Interviewer: The target is the LPP20 lipoprotein from Pseudomonas, or possibly one domain of it, and the binder is a 65-residue minibinder.

The target sequence is MNLRTLNYLLIPLVTLLVGLSGCSSRGLPETPERAKLTDAVVHRLLSDANISESKPKSELETREGIQAAIQERRSDIGVSLPDAYWSQVEELTYRYSRETQSFQQYAISDYKRRVKAKLARASDEQLDVLIHSENMKDTVEFKQLIKNFDRDMFVLNLSMTPHTARSRYAEQMRELDRKYDVCSKVSTCWK

The starting binder is MTKEKIKKIRKFIQDGLDNLEEGSYDGDEPGELYKRYLIEEVIRLLKQLPNDNFVESILKKLKAF

In silico complex, binder last:
């Protein structure tokens, strides 16, 4: 199994908890009560966009997930490939996974910073409307506070699927499979 | 390519550029990596368009980042 199986291991890394906001200098100090309200608005915006905030995986968790996927693939293909091949699959996939996770985490963090800056002067009542309204985007409060929503959400969505990194990984895997002549042995190879 | 698709891609490119121009990146490795990859994604969108004055003007702006 190739890109699809390995992508399942990478995708769960997308979600980041918003509540880790202790370093803000965007105007108003964030009291715990204030942070709860702004975090809830950000969480709703991300949830409505189907962007997961799962905690990022550690280096060890990432490596273990890749090793498990490799073991499943080794079992599935039914042919023996050298240990050197699998070591290189692991390293290429680890590098891609860490790079993608870092990129996605920063994109989410950057989006949260932008939204929290827009909310810095909102009243608690305005925040409550954004949190509890049936359709946030239809409210006066949204239109007043969340400037450039479509633009910034587009950029966030673009960043959640980093095409350039994915294309580079695919090329690296094709080169590796060519070096080991994998396609002559396995139909599910990188071509 | 249709005029509608070109217009949509141009809007996406402008949105990416405007977001980059408003960005504050930390100057650390994660921030610089993010900025570079976003620029590369904008360039990838540019490559879908006919090479015209719009594309040339955006490329000039991207060199400033």
């Amino acid at each position: 199994m190739n890109l699809r199986t390995l992508n399942y291991l990478l995708i769960p890394l997308v979600t980041l908890l918003v509540g880790l906001s202790g370093c803000s200098s965007r105007g108003l100090p964030e009291t715990p009560e204030r942070a709860k309200l702004t975090d809830a608005v950000v969480h709703r915006l991300l949830s409505d966009a189907n962007i997961s905030e799962s905690k990022p995986k550690s280096e060890l968790e990432t490596r273990e997930g890749i090793q498990a996927a490799i073991q499943e693939r080794r079992s599935d293909i039914g042919v023996s490939l050298p240990d050197a091949y699998w070591s290189q699959v692991e390293e290429l996939t680890y590098r891609y996974s860490r790079e993608t996770q870092s990129f996605q985490q920063y994109a989410i963090s950057d989006y949260k910073r932008r939204v929290k800056a827009k909310l810095a002067r909102a009243s608690d009542e305005q925040l409550d409307v954004l949190i509890h309204s049936e359709n946030m985007k239809d409210t006066v409060e949204f239109k007043q506070l969340i400037k450039n929503f479509d633009r910034d959400m587009f950029v966030l969505n673009l960043s959640m699927t980093p095409h350039t990194a994915r294309s580079r990984y695919a090329e690296q895997m094709r080169e590796l499979d060519r070096k080991y002549d994998v396609c002559s042995k396995v139909s599910t190879c990188w071509k | 390519m249709t005029k509608e698709k070109i217009k949509k891609i141009r809007k996406f490119i402008q949105d990416g550029l405007d977001n980059l121009e408003e960005g504050s990146y930390d100057g650390d490795e994660p921030g610089e990596l993010y900025k570079r990859y976003l620029i590369e994604e904008v360039i990838r969108l540019l490559k879908q368009l006919p090479n015209d004055n719009f594309v040339e003007s955006i490329l000039k702006k991207l060199k400033a980042f």

What does the site look like?

Designer: It is mostly helical. The target offers hydrophobic side chains such as Phe103, Tyr106, Phe154, Val155 and Leu158, charged ones such as Glu99, Arg114, Arg151 and Asp152, and a stretch running through Pro162, His163 and Thr164. Every structure and binding effect discussed here is computed rather than measured.

Interviewer: What happens with proline in place of the binder's Arg44?

Designer: Arg44, in the second helix, lies against the target's His163 and hydrogen-bonds to it. The mutation is predicted to be strongly deleterious, and no reliable bound structure emerges. Proline lacks a backbone NH and probably disrupts the helix.

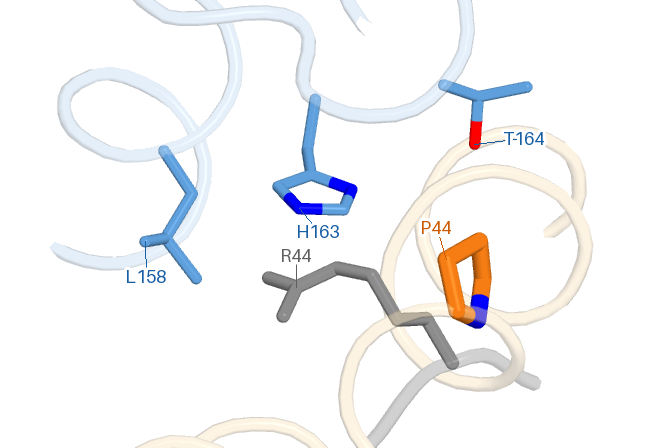
Proline in place of Arg44 near Leu158, His163 and Thr164, with the old side chain gray, the new one orange and target residues blue. Here and below, any dashes link polar atoms that lie close in one sampled model; a bond that most other predictions lack is treated as absent in the text.

Interviewer: And isoleucine in place of Asp26?

Designer: This binder loop residue only grazes the target's Tyr106. The change is predicted to be very harmful, leaving the binder's placement uncertain. So faint a contact doesn't explain that, though the loop may need aspartate to hold its shape.

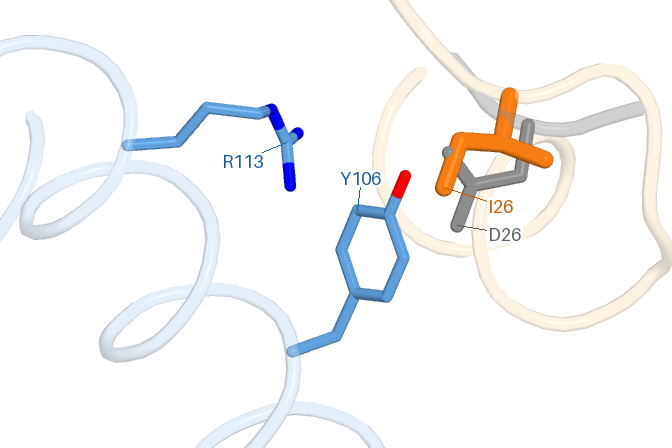
Isoleucine in place of Asp26, with the target's Tyr106 and Arg113.

Interviewer: What about valine in place of both Glu41 and Leu45?

Designer: Both sit in the second helix. Glu41 touches the target's Leu158 and His163, and hydrogen-bonds to the backbone of His163 and Thr164 and to the Thr164 side chain. Leu45 has no consistent target contact. Together the mutations are predicted to be highly deleterious, with no dependable complex. Valine cannot make those bonds and suits helices poorly, but the blame can't be divided.

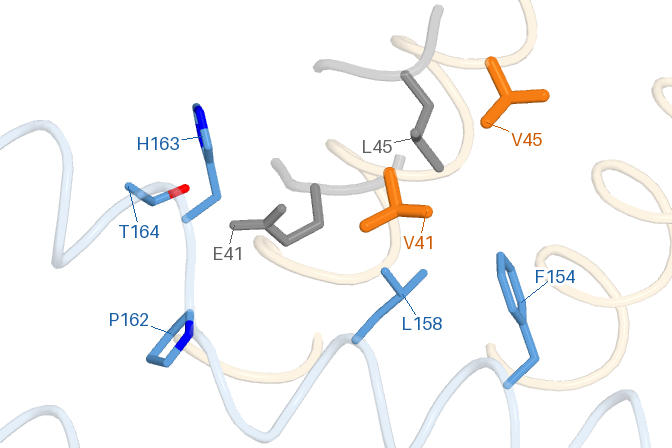
Valine in place of Glu41 and Leu45, with the target's Phe154, Leu158, His163 and Thr164.

Interviewer: How does tryptophan in place of Glu40 fare?

Designer: Glu40, also in the second helix, rests against the target's Thr164. Tryptophan is predicted to be very harmful, and the binder finds no convincing position. The large ring may crowd this polar spot.

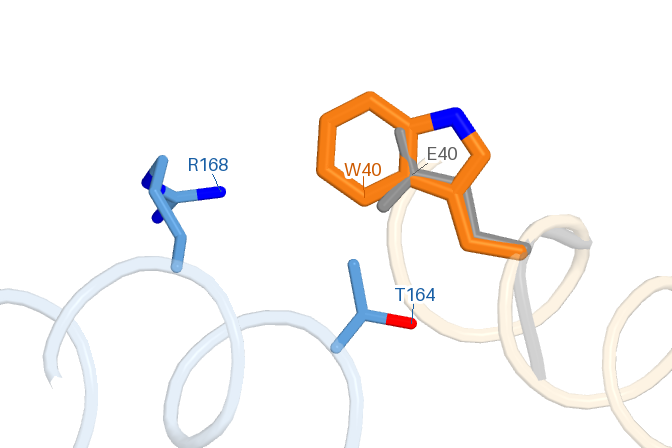
Tryptophan in place of Glu40, overlaid on the earlier design's pose beside the target's Thr164 and Arg168.

Interviewer: Suppose the design has phenylalanine in place of Arg44.

Designer: That again replaces the arginine bonded to the target's His163. It is predicted to be beneficial, and this becomes the working design. Phe44 lies against His163 without the hydrogen bond, while the binder's Glu41 gains a bond to His163 and a contact with Pro162. A flat ring may suit the histidine and let Glu41 settle in.

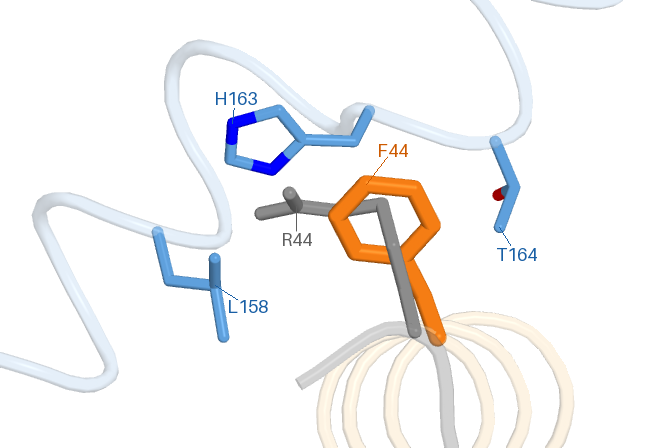
Phenylalanine in place of Arg44, with the target's Leu158, His163 and Thr164.

Interviewer: What does methionine in place of Asn19 do?

Designer: Asn19, in the first helix, hydrogen-bonds to the target's Arg114 and Asp152 and touches Val155; its backbone also bonds to Arg114. The mutation is predicted to be strongly deleterious. Met19 touches Arg114, Arg151 and Val155, but the hydrogen bonds vanish. The binder's Glu22 gains a salt bridge to Arg114 and its Tyr25 reaches Tyr106, apparently without compensating. The charged target pair seems to need an amide that can both donate and accept.

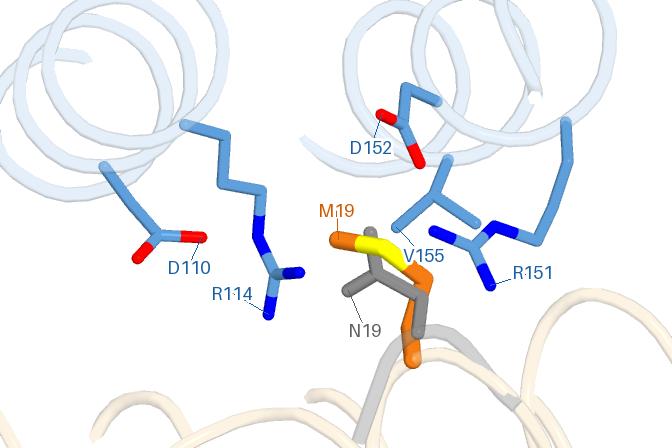
Methionine in place of Asn19, with the target's Arg114, Arg151, Asp152 and Val155.

Interviewer: And valine in place of Phe44?

Designer: Phe44 is the ring lying against the target's His163. Valine is predicted to be harmful, so phenylalanine stays. Val44 loses His163 and only brushes Thr164, which suggests that hydrophobicity is not enough without reach.

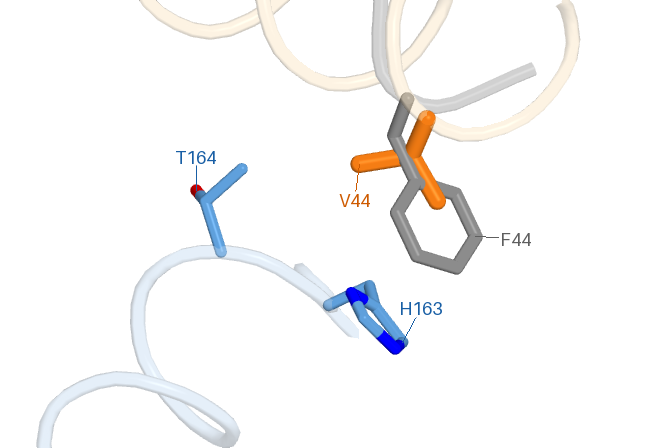
Valine in place of Phe44, with the target's His163 and Thr164.

Interviewer: What about tyrosine in place of Phe12, together with aspartate in place of Glu40?

Designer: Phe12, in the first helix, sits against the target's Phe154. In the working design, Glu40 touches Thr164 and forms a salt bridge with Arg168. The pair is predicted to be helpful, and both mutations carry forward. Tyr12 keeps the Phe154 contact, while Asp40 loses the salt bridge and hardly reaches Thr164. These contacts don't explain the gain, and neither mutation can be credited alone.

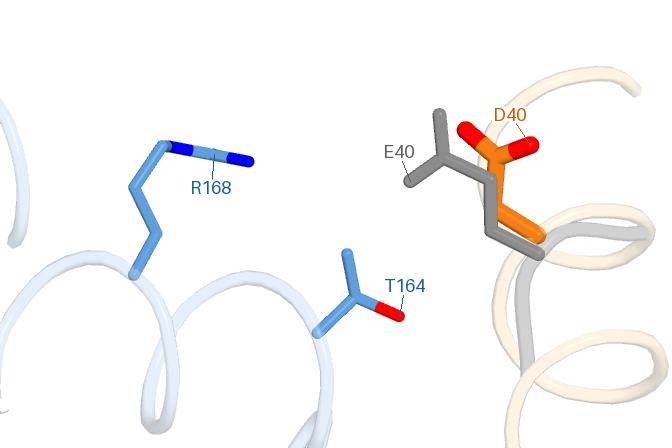
Aspartate in place of Glu40, with the target's Thr164 and Arg168.

Interviewer: How about asparagine in place of Glu41?

Designer: Glu41 now touches the target's Phe103, Leu158, Pro162 and His163, and keeps its bonds to Thr164 and the His163 backbone. Shortening it to a neutral amide is predicted to be deleterious. Asn41 bonds to the backbone of Leu158, Thr161 and His163 and still touches Leu158 and His163, and the binder's Leu45 gains contact with Leu158. But Phe103, Pro162 and Thr164 are lost to it, so glutamate's length and charge probably fit better.

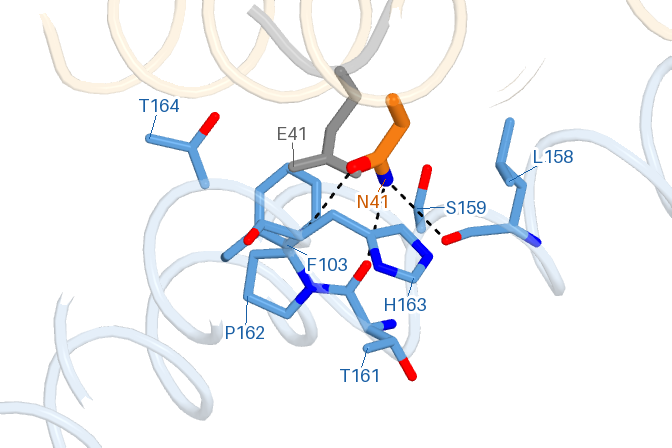
Asparagine in place of Glu41, with the target's Phe103, Leu158, Thr161, Pro162, His163 and Thr164.

Interviewer: What comes of histidine in place of Pro30?

Designer: Pro30, early in the second helix, leans on the target's Tyr106. The swap is predicted to be neutral, and the working design keeps proline. His30 touches the same tyrosine, so either ring seems to serve.

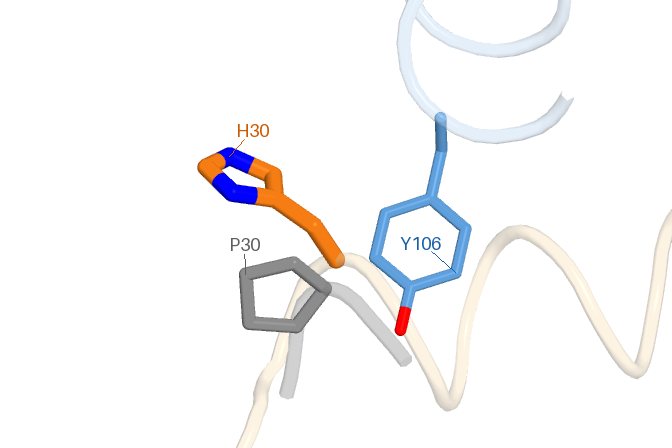
Histidine in place of Pro30, with the target's Tyr106.

Interviewer: And isoleucine in place of Glu41?

Designer: This replaces the glutamate that lies by the target's Phe103, Leu158 and Pro162 and bonds to His163 and Thr164. It is predicted to be severely harmful, with no trustworthy binding arrangement. Despite the hydrophobic neighbours, the target backbone here probably needs a polar partner, which asparagine partly supplies and isoleucine and valine cannot.

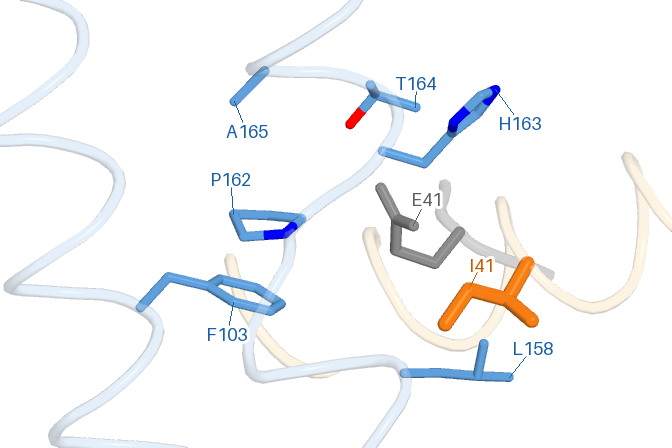
Isoleucine in place of Glu41, with the target's Phe103, Leu158, Pro162, His163 and Thr164.

Interviewer: What happens with phenylalanine in place of Tyr37?

Designer: Tyr37, in the second helix, hydrogen-bonds to the target's Glu99 and touches it, along with Phe103, Pro162 and Ala165. Removing the hydroxyl is predicted to be deleterious. Phe37 meets Phe103, Ser159 and Pro162, and the binder's Glu41 picks up extra contact with Thr164. Losing the polar link to Glu99 is the likely cost.

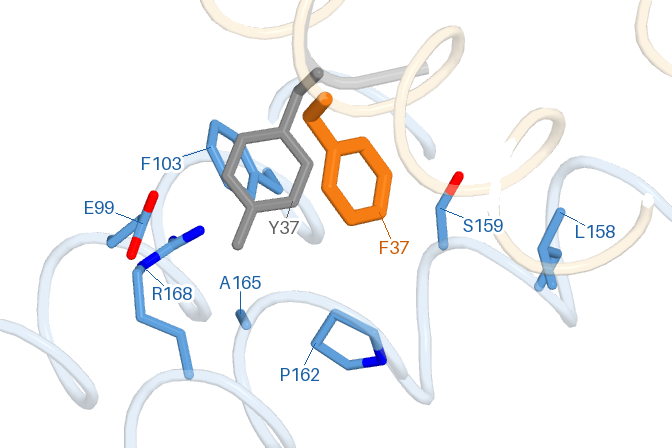
Phenylalanine in place of Tyr37, with the target's Glu99, Phe103, Ser159, Pro162 and Ala165.

Interviewer: Take lysine in place of Asn19, with arginine in place of Tyr34.

Designer: Asn19 links the target's Arg114 and Asp152. Tyr34, in the second helix, lies among Phe103, Tyr106, Ala107 and Asp110 and hydrogen-bonds to Ser159. This design is predicted to be strongly deleterious, and its binding mode is unresolved. Lysine may be repelled by Arg114, and arginine may fit the aromatic patch poorly; either or both could be responsible.

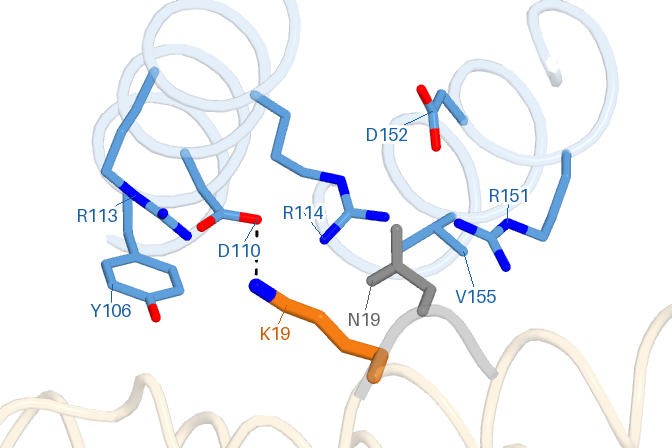
Lysine in place of Asn19, with the target's Arg114, Arg151, Asp152 and Val155.

Interviewer: What about phenylalanine in place of Tyr34, with valine in place of Leu45?

Designer: Tyr34 has that aromatic setting and its bond to the target's Ser159, while Leu45 just skims Phe154. The combination is predicted to be very harmful, yielding no credible complex. Losing the hydroxyl could matter, but so could valine weakening the helix. Val45 also appears in the poorly faring design with Val41, and is never seen alone.

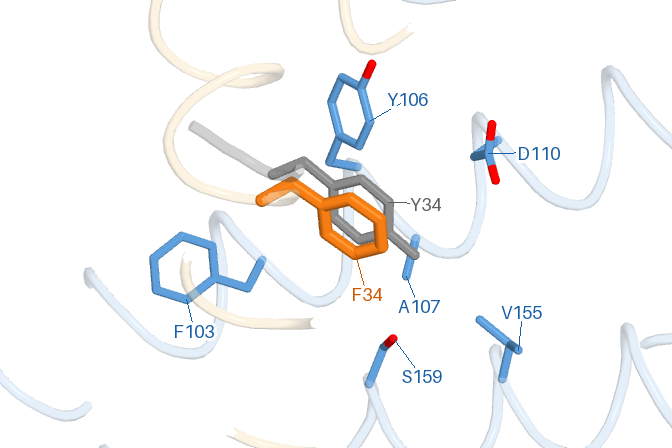
Phenylalanine in place of Tyr34, with the target's Phe103, Tyr106, Ala107, Asp110 and Ser159.

Interviewer: And lysine in place of Tyr37?

Designer: Tyr37 bonds to the target's Glu99 and touches Phe103, Pro162 and Ala165. Lysine is predicted to be beneficial and joins the working design. Lys37 forms a salt bridge with Glu99 and lies along it and Phe103, although the binder's Glu41 no longer nestles against the target's His163. Read alongside tyrosine and phenylalanine, this suggests that engaging Glu99 matters more than having a ring.

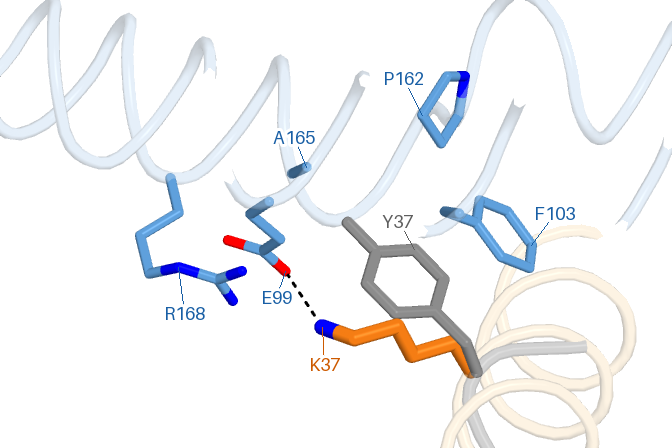
Lysine in place of Tyr37, with the target's Glu99, Phe103, Pro162 and Ala165.

Interviewer: What does aspartate in place of Leu38 do?

Designer: Leu38, in the second helix, sits against the target's Phe103 and Val155. Aspartate is predicted to be highly deleterious, and no bound structure can be trusted. It probably forces a charge into a hydrophobic patch, where shedding water is costly.

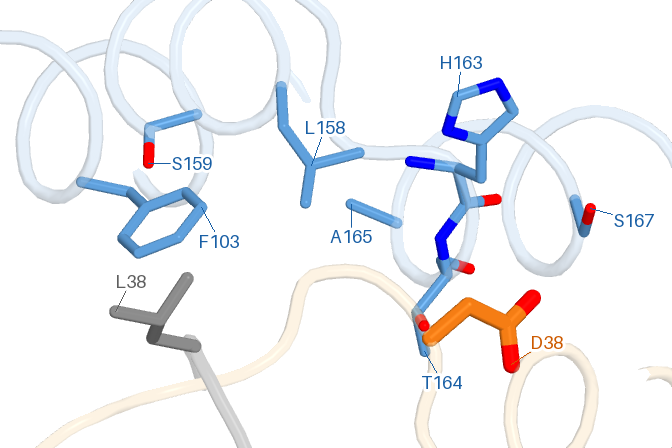
Aspartate in place of Leu38, overlaid on the earlier design's pose near the target's Phe103, Leu158 and Ser159.

Interviewer: Which design is best overall?

Designer: The one carrying Tyr12, Lys37, Asp40 and Phe44. It is predicted to be far better than the start, with a confidently modelled interface.

Its sequence is MTKEKIKKIRKYIQDGLDNLEEGSYDGDEPGELYKRKLIDEVIFLLKQLPNDNFVESILKKLKAF

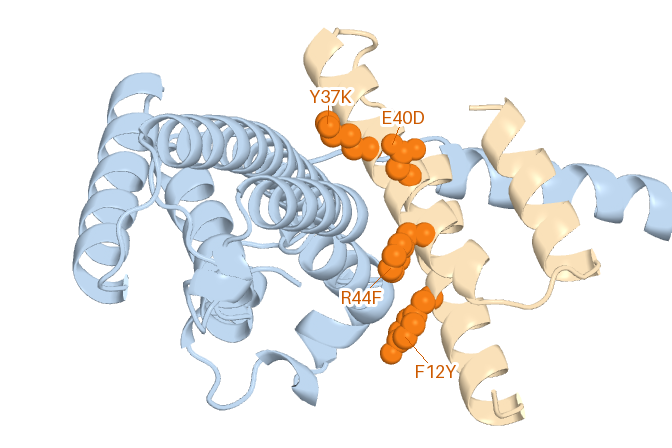
The final complex, with the target pale blue, the binder pale orange and side chains that differ from the start as orange spheres.

Interviewer: So what does this target want from a binder?

Designer: The predictions favor precisely placed polar groups around a hydrophobic centre. In the binder, that means Asn19 for the target's Arg114 and Asp152, Glu41 for the His163 and Thr164 backbone, and Lys37 for Glu99. Leu38 covers the target's Phe103 and Val155, and Phe44 meets its His163. The best design also keeps Tyr34 among the target's aromatics and bonded to Ser159, and a ring at position 12 against Phe154, though neither is examined in isolation. Position 30 accepts proline or histidine.

The predictions argue against hydrophobic replacements at binder positions 19 and 41, isoleucine at loop position 26, phenylalanine at 37, aspartate at 38, tryptophan at 40, and proline or valine at 44. Valine at 45 remains suspect, but only from paired mutations.